# A nanobody on the helices of a YlxM family protein

The surface this nanobody covers is mostly helical, with hydrophobic side chains lying among charged and polar ones. It belongs to a YlxM family DNA-binding protein from an unclassified Spiroplasma.

Target sequence: MKMWDLSKTNELNLLYDLYGKLLTPKQQKYFSLYLMENFSLQEIANELNVSRSAVHDAISKIINILNTYEEKMQLLAKDIRRKTLYAYYENETEANVEMLIAELRKID

Starting nanobody: EVQLVESGGGLVQAGGSLRLSCAASGSIGIILSRRWYRQAPGKQRELVASISLVGSTNYVDSVKGRFTISRDNAENTLYLQMNSLKPEDTAVYYCWDNIFSDDDDEYWGQGTQVTVSS

Backbone model:
């Protein structure tokens, strides 16, 4: 696991995993080149035969869309909360099931 | 280009509070993550608190429960509410932004002095 391999990239990958299918196919192409292929903006521009500024604008729009989805739906925040609870309770031999269930209900 | 300007530092008695602000201005793209760092005399700069694009926060253990990081995306302003201040919190506090671009666009402020007297 890369420590902070890129705090921006890690969070954007998580958002894309959750919401990427709501993007248009063209937006998915732009963002996969940026995140998964690690293309620079100029490399994406060359690949798609568009200007570098058009790539910047497209990716900026996608980031705003993904952030708006998370703002309204909170799927990433809820997933992080669940995983935190899993990590805390998975080593408990006498787990307080009532407390675990209560914390899970606050998420959902 | 982007400029980060910290404010809100000063001299405060132990147990007191300060609220630091960091205003971002210039040709601002999307600010992905934001952090407060501090550097005490003779020590290395250390991370104090961070906040992600979606508002996820992290703190160094020594400030948990006393400091609160927050961001106002509409005003491009980052805050650090510092309560129950201790002399060991004395440092120059710096804001840091990661702004979307090709790679590695990190911006630093010039810092604001916080001095906590006993």
């Amino acid at each position: 696991m890369k420590m902070w391999d890129l705090s921006k990239t890690n969070e954007l990958n998580l958002l894309y995993d959750l919401y990427g299918k709501l993007l248009t196919p063209k937006q998915q192409k732009y963002f996969s080149l940026y995140l998964m292929e690690n293309f620079s903006l100029q490399e994406i521009a060359n690949e798609l035969n568009v200007s570098r500024s058009a790539v910047h604008d497209a990716i900026s729009k996608i980031i705003n869309i993904l952030n708006t989805y998370e703002e309204k739906m909170q799927l990433l925040a809820k997933d992080i909360r669940r995983k935190t609870l899993y990590a805390y309770y998975e080593n408990e031999t006498e787990a307080n099931v009532e407390m675990l269930i209560a914390e899970l209900r606050k998420i959902d | 280009e982007v400029q980060l300007v910290e404010s809100g530092g000063g001299l405060v008695q132990a147990g007191g509070s300060l609220r630091l602000s960091c205003a971002a201005s210039g040709s601002i793209g999307i600010i992905l993550s934001r952090r407060w760092y501090r550097q005490a005399p003779g020590k290395q700069r250390e991370l104090v608190a961070s906040i992600s694009l979606v508002g996820s926060t992290n703190y160094v253990d020594s400030v948990k429960g006393r400091f609160t990081i927050s961001r106002d995306n509409a005003e491009n302003t980052l805050y650090l509410q510092m309560n129950s201040l201790k002399p060991e919190d004395t440092a120059v506090y710096y804001c840091w932004d990661n702004i979307f671009s090709d790679d590695d666009d990190e911006y630093w402020g010039q810092g604001t002095q916080v001095t906590v007297s006993s």

Every structure and outcome here comes from computation, and none has been measured. Numbering runs sequentially along each chain, without an antibody scheme. Each round mutates the reference, the best nanobody so far, and is compared with it.

## The binding loops, CDR1 and CDR3

Good or bad for predicted binding: Ile30Val with Asp105Glu? Good, and the pair becomes the reference. In CDR1, Val30 rests against the target's Ser60 and Ile63, as isoleucine did, while position 105 in CDR3 has no lasting contact before or after. Elsewhere, the binder's Leu53 gains the target's Ile63, its Val54 trades Glu70 for Leu76, and its Asp104 nears the like-charged target Asp5. These mixed shifts credit neither mutation in particular.

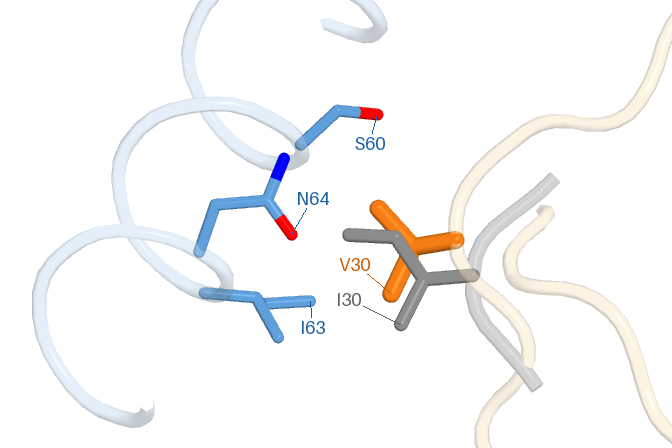
Ile30Val, with the old side chain in gray, the new one in orange and the target's Ser60, Ile63 and Asn64 in blue. In every panel, a dashed line is a polar contact in that particular model; a bond that most other predictions lack is treated as absent in the text.

In which direction does Asn98Lys push predicted binding? Nowhere; it stays about level, and the reference stands. Neither side chain at this CDR3 position holds a steady contact, which probably explains the indifference.

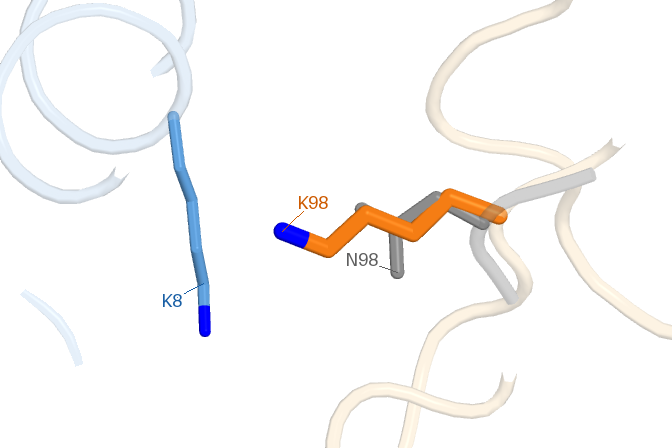
Asn98Lys beside the target's Lys8.

Is the Asn58Pro, Phe100Asp variant expected to hold the target as well as before? No, far less well, and it finds no reliable placement. Asn58 in CDR2 has no stable partner, but Phe100 in CDR3 nestles among the target's Tyr34, Leu41, His56, Ile59 and Ile63. A charge should suit that largely hydrophobic pocket poorly, though proline may also distort CDR2.

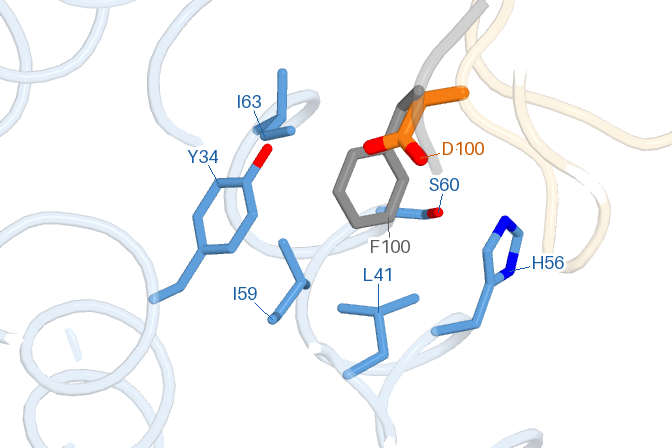
Phe100Asp, laid onto the earlier pose, with the target's Tyr34, Leu41, His56 and Ile59.

Would Phe100Ile count as maturing predicted affinity? No, it erodes it severely, leaving the binding geometry uncertain. Isoleucine is hydrophobic too, so the pocket seems to need more than greasiness, perhaps the reach and flat face of a ring.

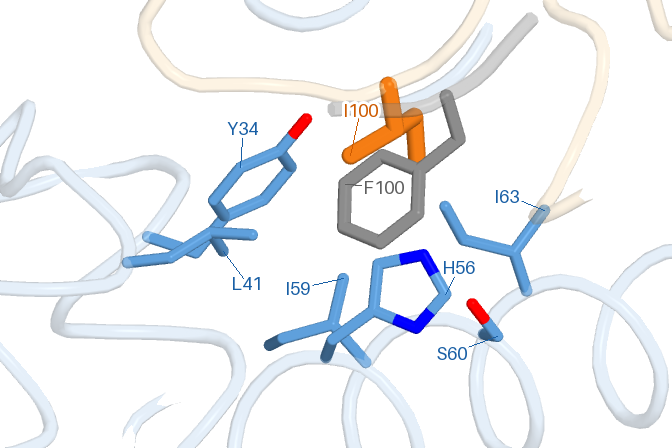
Phe100Ile among the target's Tyr34, Leu41, His56, Ile59 and Ile63.

## CDR2 and CDR3 against the helices

Is Val54Leu good or bad for modelled binding? Very bad, with no convincing docked arrangement. Val54 in CDR2 lies against the target's Glu11, Leu15 and Leu76. Leucine branches farther from the backbone, a shape that may fit this spot poorly.

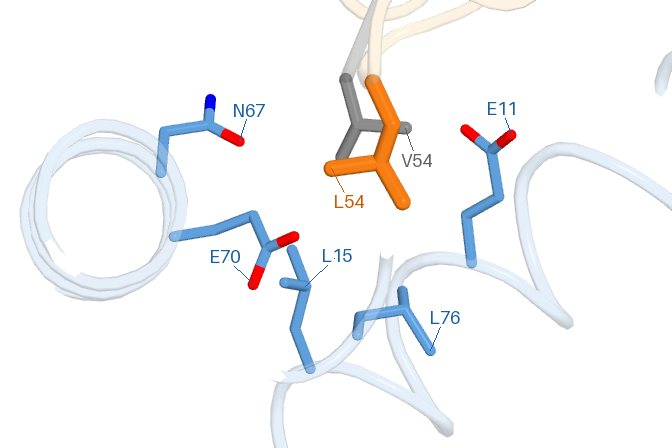
Val54Leu near the target's Glu11, Leu15 and Leu76.

Which way do Leu53Tyr and Phe100Leu move predicted binding? Steeply downward, and the placement becomes unreliable. Leu53 in CDR2 sits against the target's Leu12, Ile63 and Asn67. Tyrosine might crowd that site, and leucine might underfill the pocket around position 100, but this round cannot separate them.

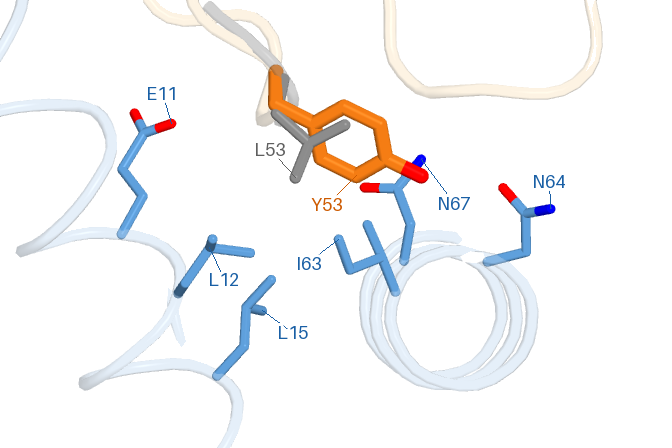
Leu53Tyr, superposed on the earlier pose, with the target's Leu12, Ile63 and Asn67.

Does the Asp102Pro variant hold on as well in the model? No, less well. Asp102 in CDR3 forms a salt bridge with the target's Arg52, leans on Leu41 and hydrogen-bonds to its backbone. Proline, with neither charge nor a hydrogen-bonding side chain, only grazes Arg52, which likely explains the loss. The target's Ile63 also exchanges the binder's Leu53 for Leu32.

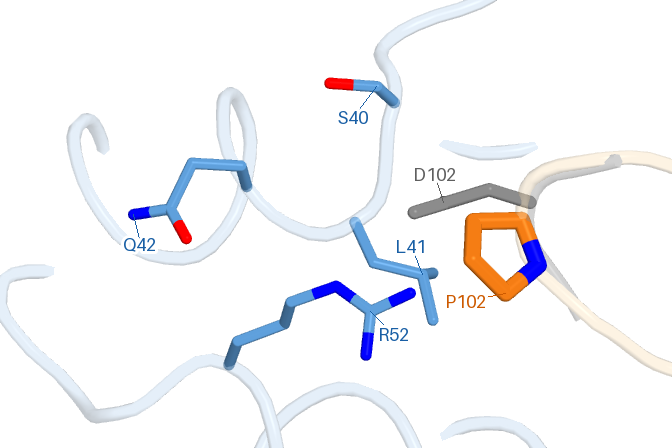
Asp102Pro beside the target's Leu41 and Arg52.

Are Phe100Tyr and Ser101Leu predicted to mature affinity? No, they erode it greatly, and no trustworthy complex emerges. Ser101 has no regular contact to lose, whereas tyrosine brings a hydroxyl to the pocket Phe100 fills. That makes tyrosine a suspect, though the pair cannot establish it.

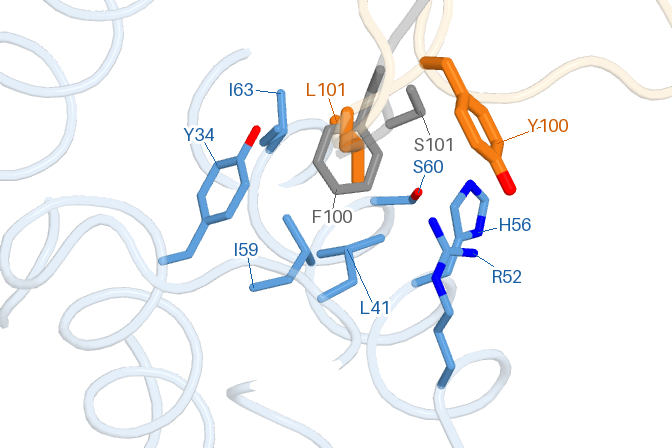
Phe100Tyr and Ser101Leu with the target's Tyr34, Leu41, Arg52 and His56.

Good or bad for computed binding: Leu53Val? Very bad; the nanobody has no clear seat. Valine stays hydrophobic but is shorter, and may be unable to span the target's Leu12, Ile63 and Asn67.

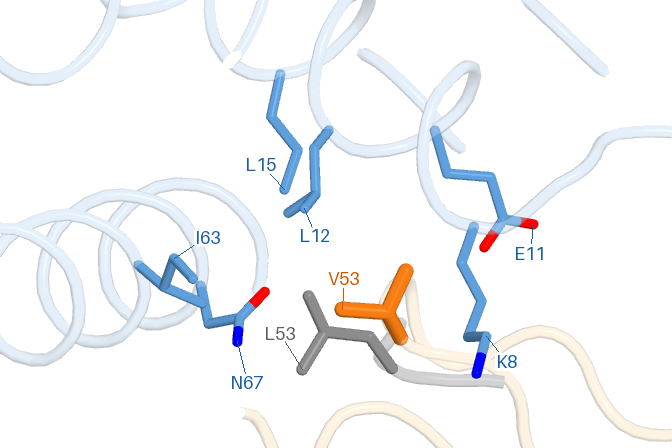
Leu53Val near the target's Leu12, Ile63 and Asn67.

## Across the three loops

Where do Leu32Ile, Ser56His and Phe100Leu together push predicted binding? Far downward, without a dependable pose. In the reference, Leu32 in CDR1 rests on the target's Lys8, and Ser56 in CDR2 just brushes its Glu11. Losing the Phe100 ring is a plausible cause, but either companion could contribute.

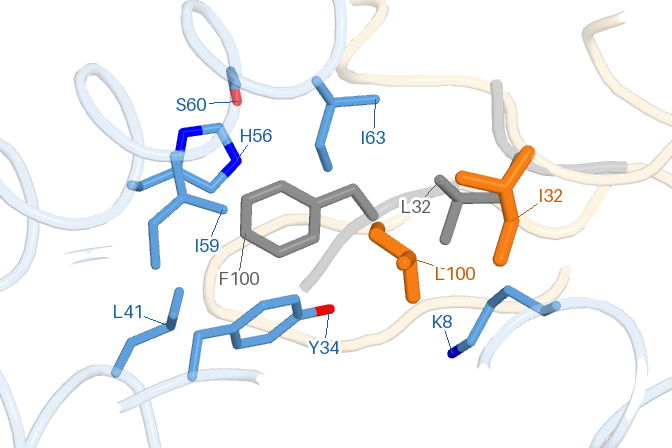
Phe100Leu and Leu32Ile, placed on the earlier pose, with the target's Lys8, Tyr34, Leu41 and Ile59.

Is the Arg35Pro variant predicted to keep its hold? No, it holds far less well, and its position is uncertain. Arg35, at the end of CDR1, scarcely meets the target's Trp4, so contacts explain little. Proline lacks a backbone amide hydrogen and may disrupt the strand supporting the loop.

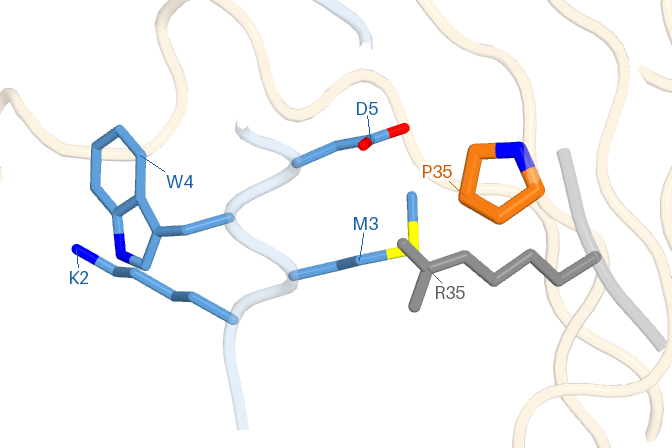
Arg35Pro beside the target's Trp4.

Would Phe100Tyr alone mature modelled affinity? No, it erodes it sharply, with no credible docking. The added hydroxyl is thus enough without Ser101Leu. It may be too bulky for the pocket, or be buried there without a hydrogen-bond partner.

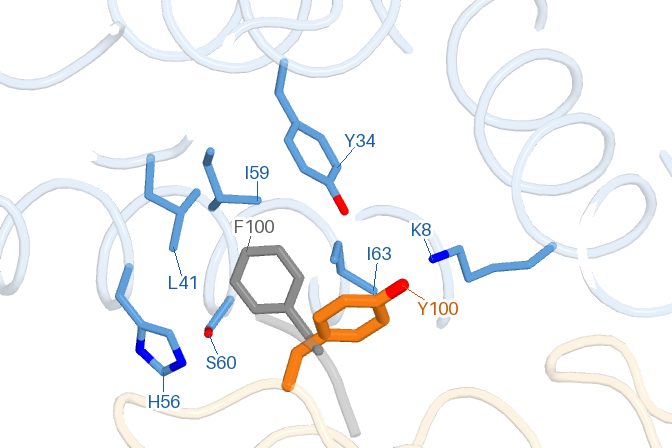
Phe100Tyr, overlaid on the earlier pose, among the target's Tyr34, Leu41, His56 and Ile59.

Is Leu53Ser good or bad for predicted binding? Very bad, and the complex is poorly defined. Small, polar serine presumably cannot replace leucine's packing against the target's Leu12 and Ile63. Together with the valine result, this suggests a need for hydrophobic reach.

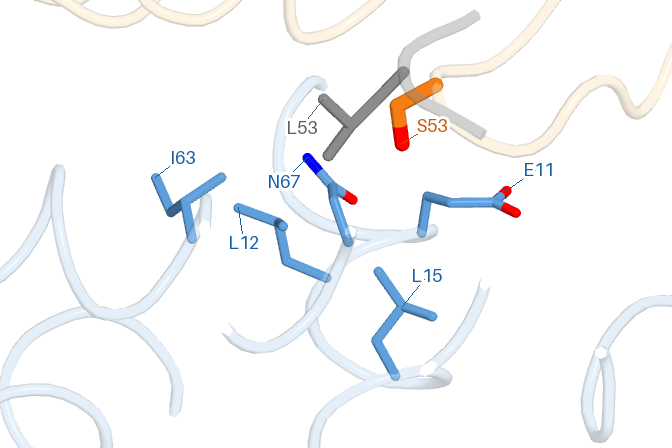
Leu53Ser with the target's Leu12, Ile63 and Asn67.

## CDR2 and its neighbors

In which direction does Ser56Ile push computed binding? Upward, and it joins the reference. Where serine only skims the target's Glu11, isoleucine packs against its Ile80, probably extending the hydrophobic interface. The binder's Leu32 also reaches the target's Ile63, and its Asp104 no longer sits close to the target's Asp5.

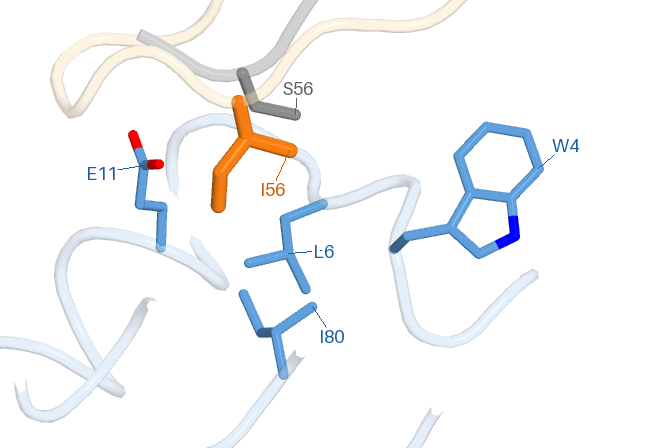
Ser56Ile near the target's Glu11 and Ile80.

With Val54Ile and Phe100Val, is the hold expected to be as good as before? No, it weakens. Ile54 keeps valine's current contacts with the target's Glu11, Leu15 and Glu70, adding Leu76 and a backbone hydrogen bond to Glu11. Val100, however, only grazes the pocket and loses the target's Leu41, while the binder's Asp102 shifts its packing from Leu41 to Ser40. The underfilled pocket seems the likelier cause, though neither mutation is isolated.

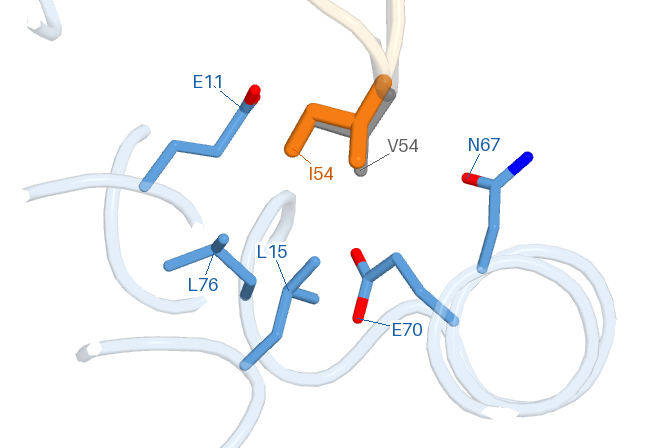
Val54Ile with the target's Glu11, Leu15, Glu70 and Leu76.

Would Ser50Thr, Val54Thr and Asn98Leu count as maturing predicted affinity? Yes, and all three enter the reference. Threonine resembles valine in shape but carries a hydroxyl. Thr54 keeps the packing on the target's Glu11, Leu15 and Glu70, and adds side-chain and backbone hydrogen bonds to Glu11. Thr50 and Leu98 make no steady contact, and the binder's Leu32 and Asn58 release the target's Ile63 and Trp4, respectively. The new bonds are an attractive explanation, but the credit belongs to the set.

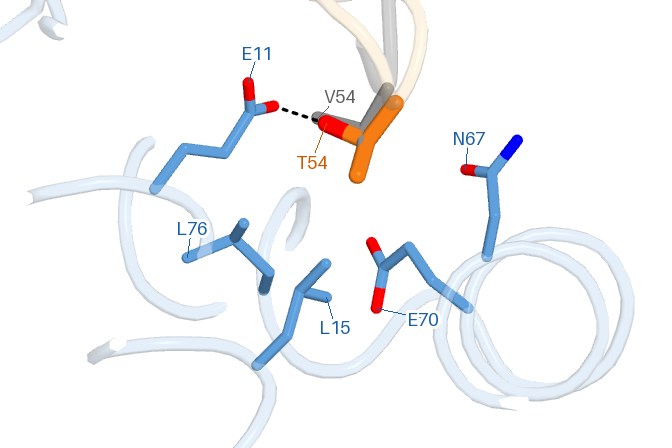
Val54Thr beside the target's Glu11, Leu15 and Glu70.

Good or bad for modelled binding: Ser52Val, Thr54Ile and Ser101Gly? Bad, so the reference stands. The binder's Ser52 and Thr54 both offer hydroxyls to the target's Glu11, and their replacements lose those hydrogen bonds. Ile54 keeps the backbone bond and trades the target's Glu70 for Leu6 and Leu76, while the binder's Ile56 leaves Ile80. Gly101, like serine, lightly touches the target's Leu41 and His56. Depriving a carboxylate of polar partners may be the main cost, though these mutations are not tested separately.

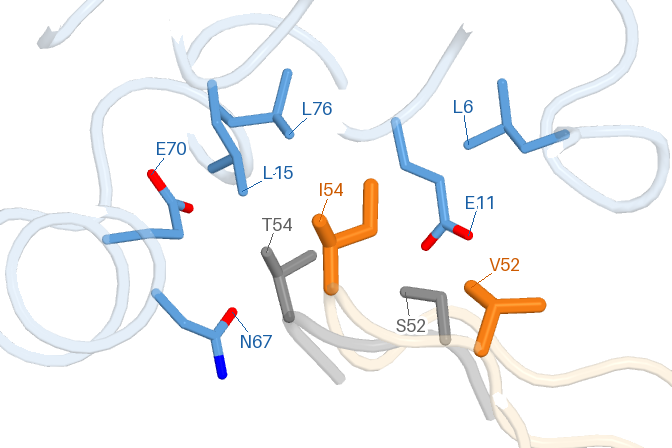
Thr54Ile and Ser52Val with the target's Leu6, Glu11, Leu15 and Leu76.

## The whole interface

The best design carries Ile30Val, Ser50Thr, Val54Thr, Ser56Ile, Asn98Leu and Asp105Glu. It is predicted to bind far better than the start, with moderate confidence in the interface.

Final nanobody: EVQLVESGGGLVQAGGSLRLSCAASGSIGVILSRRWYRQAPGKQRELVATISLTGITNYVDSVKGRFTISRDNAENTLYLQMNSLKPEDTAVYYCWDLIFSDDDEEYWGQGTQVTVSS

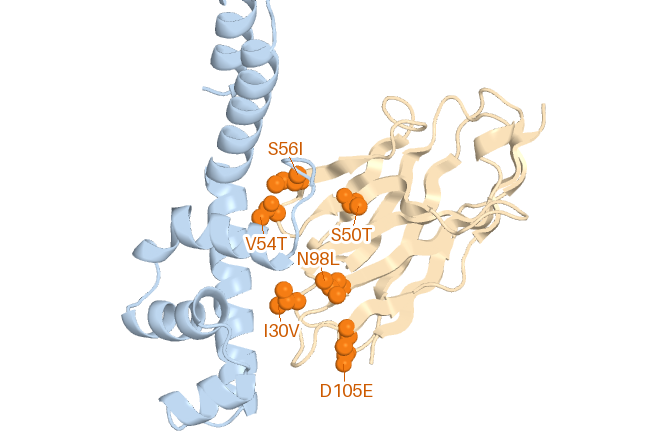
The final complex, with the target in pale blue, the binder in pale orange and side chains that differ from the start as orange spheres.

What does this target want? The predictions favor phenylalanine at binder position 100, in the pocket around the target's Tyr34, Leu41, His56, Ile59 and Ile63, and leucine at 53, against its Ile63 and Asn67. Isoleucine at 56 extends the packing to the target's Ile80, and valine at 30 suffices against its Ser60 and Ile63.

For the target's charges, they favor aspartate at 102 facing Arg52 and, more tentatively, hydroxyls at 52 and 54 facing Glu11. Position 54 appears to suit a side chain branched close to the backbone, especially threonine. The final model also pairs the binder's Asp104 with the target's Lys8, though its framework Lys64 lies near the like-charged target Lys2.

The predictions argue against replacing Phe100, even with tyrosine, against shortening Leu53, against leucine at 54, and against proline at 35 or 102.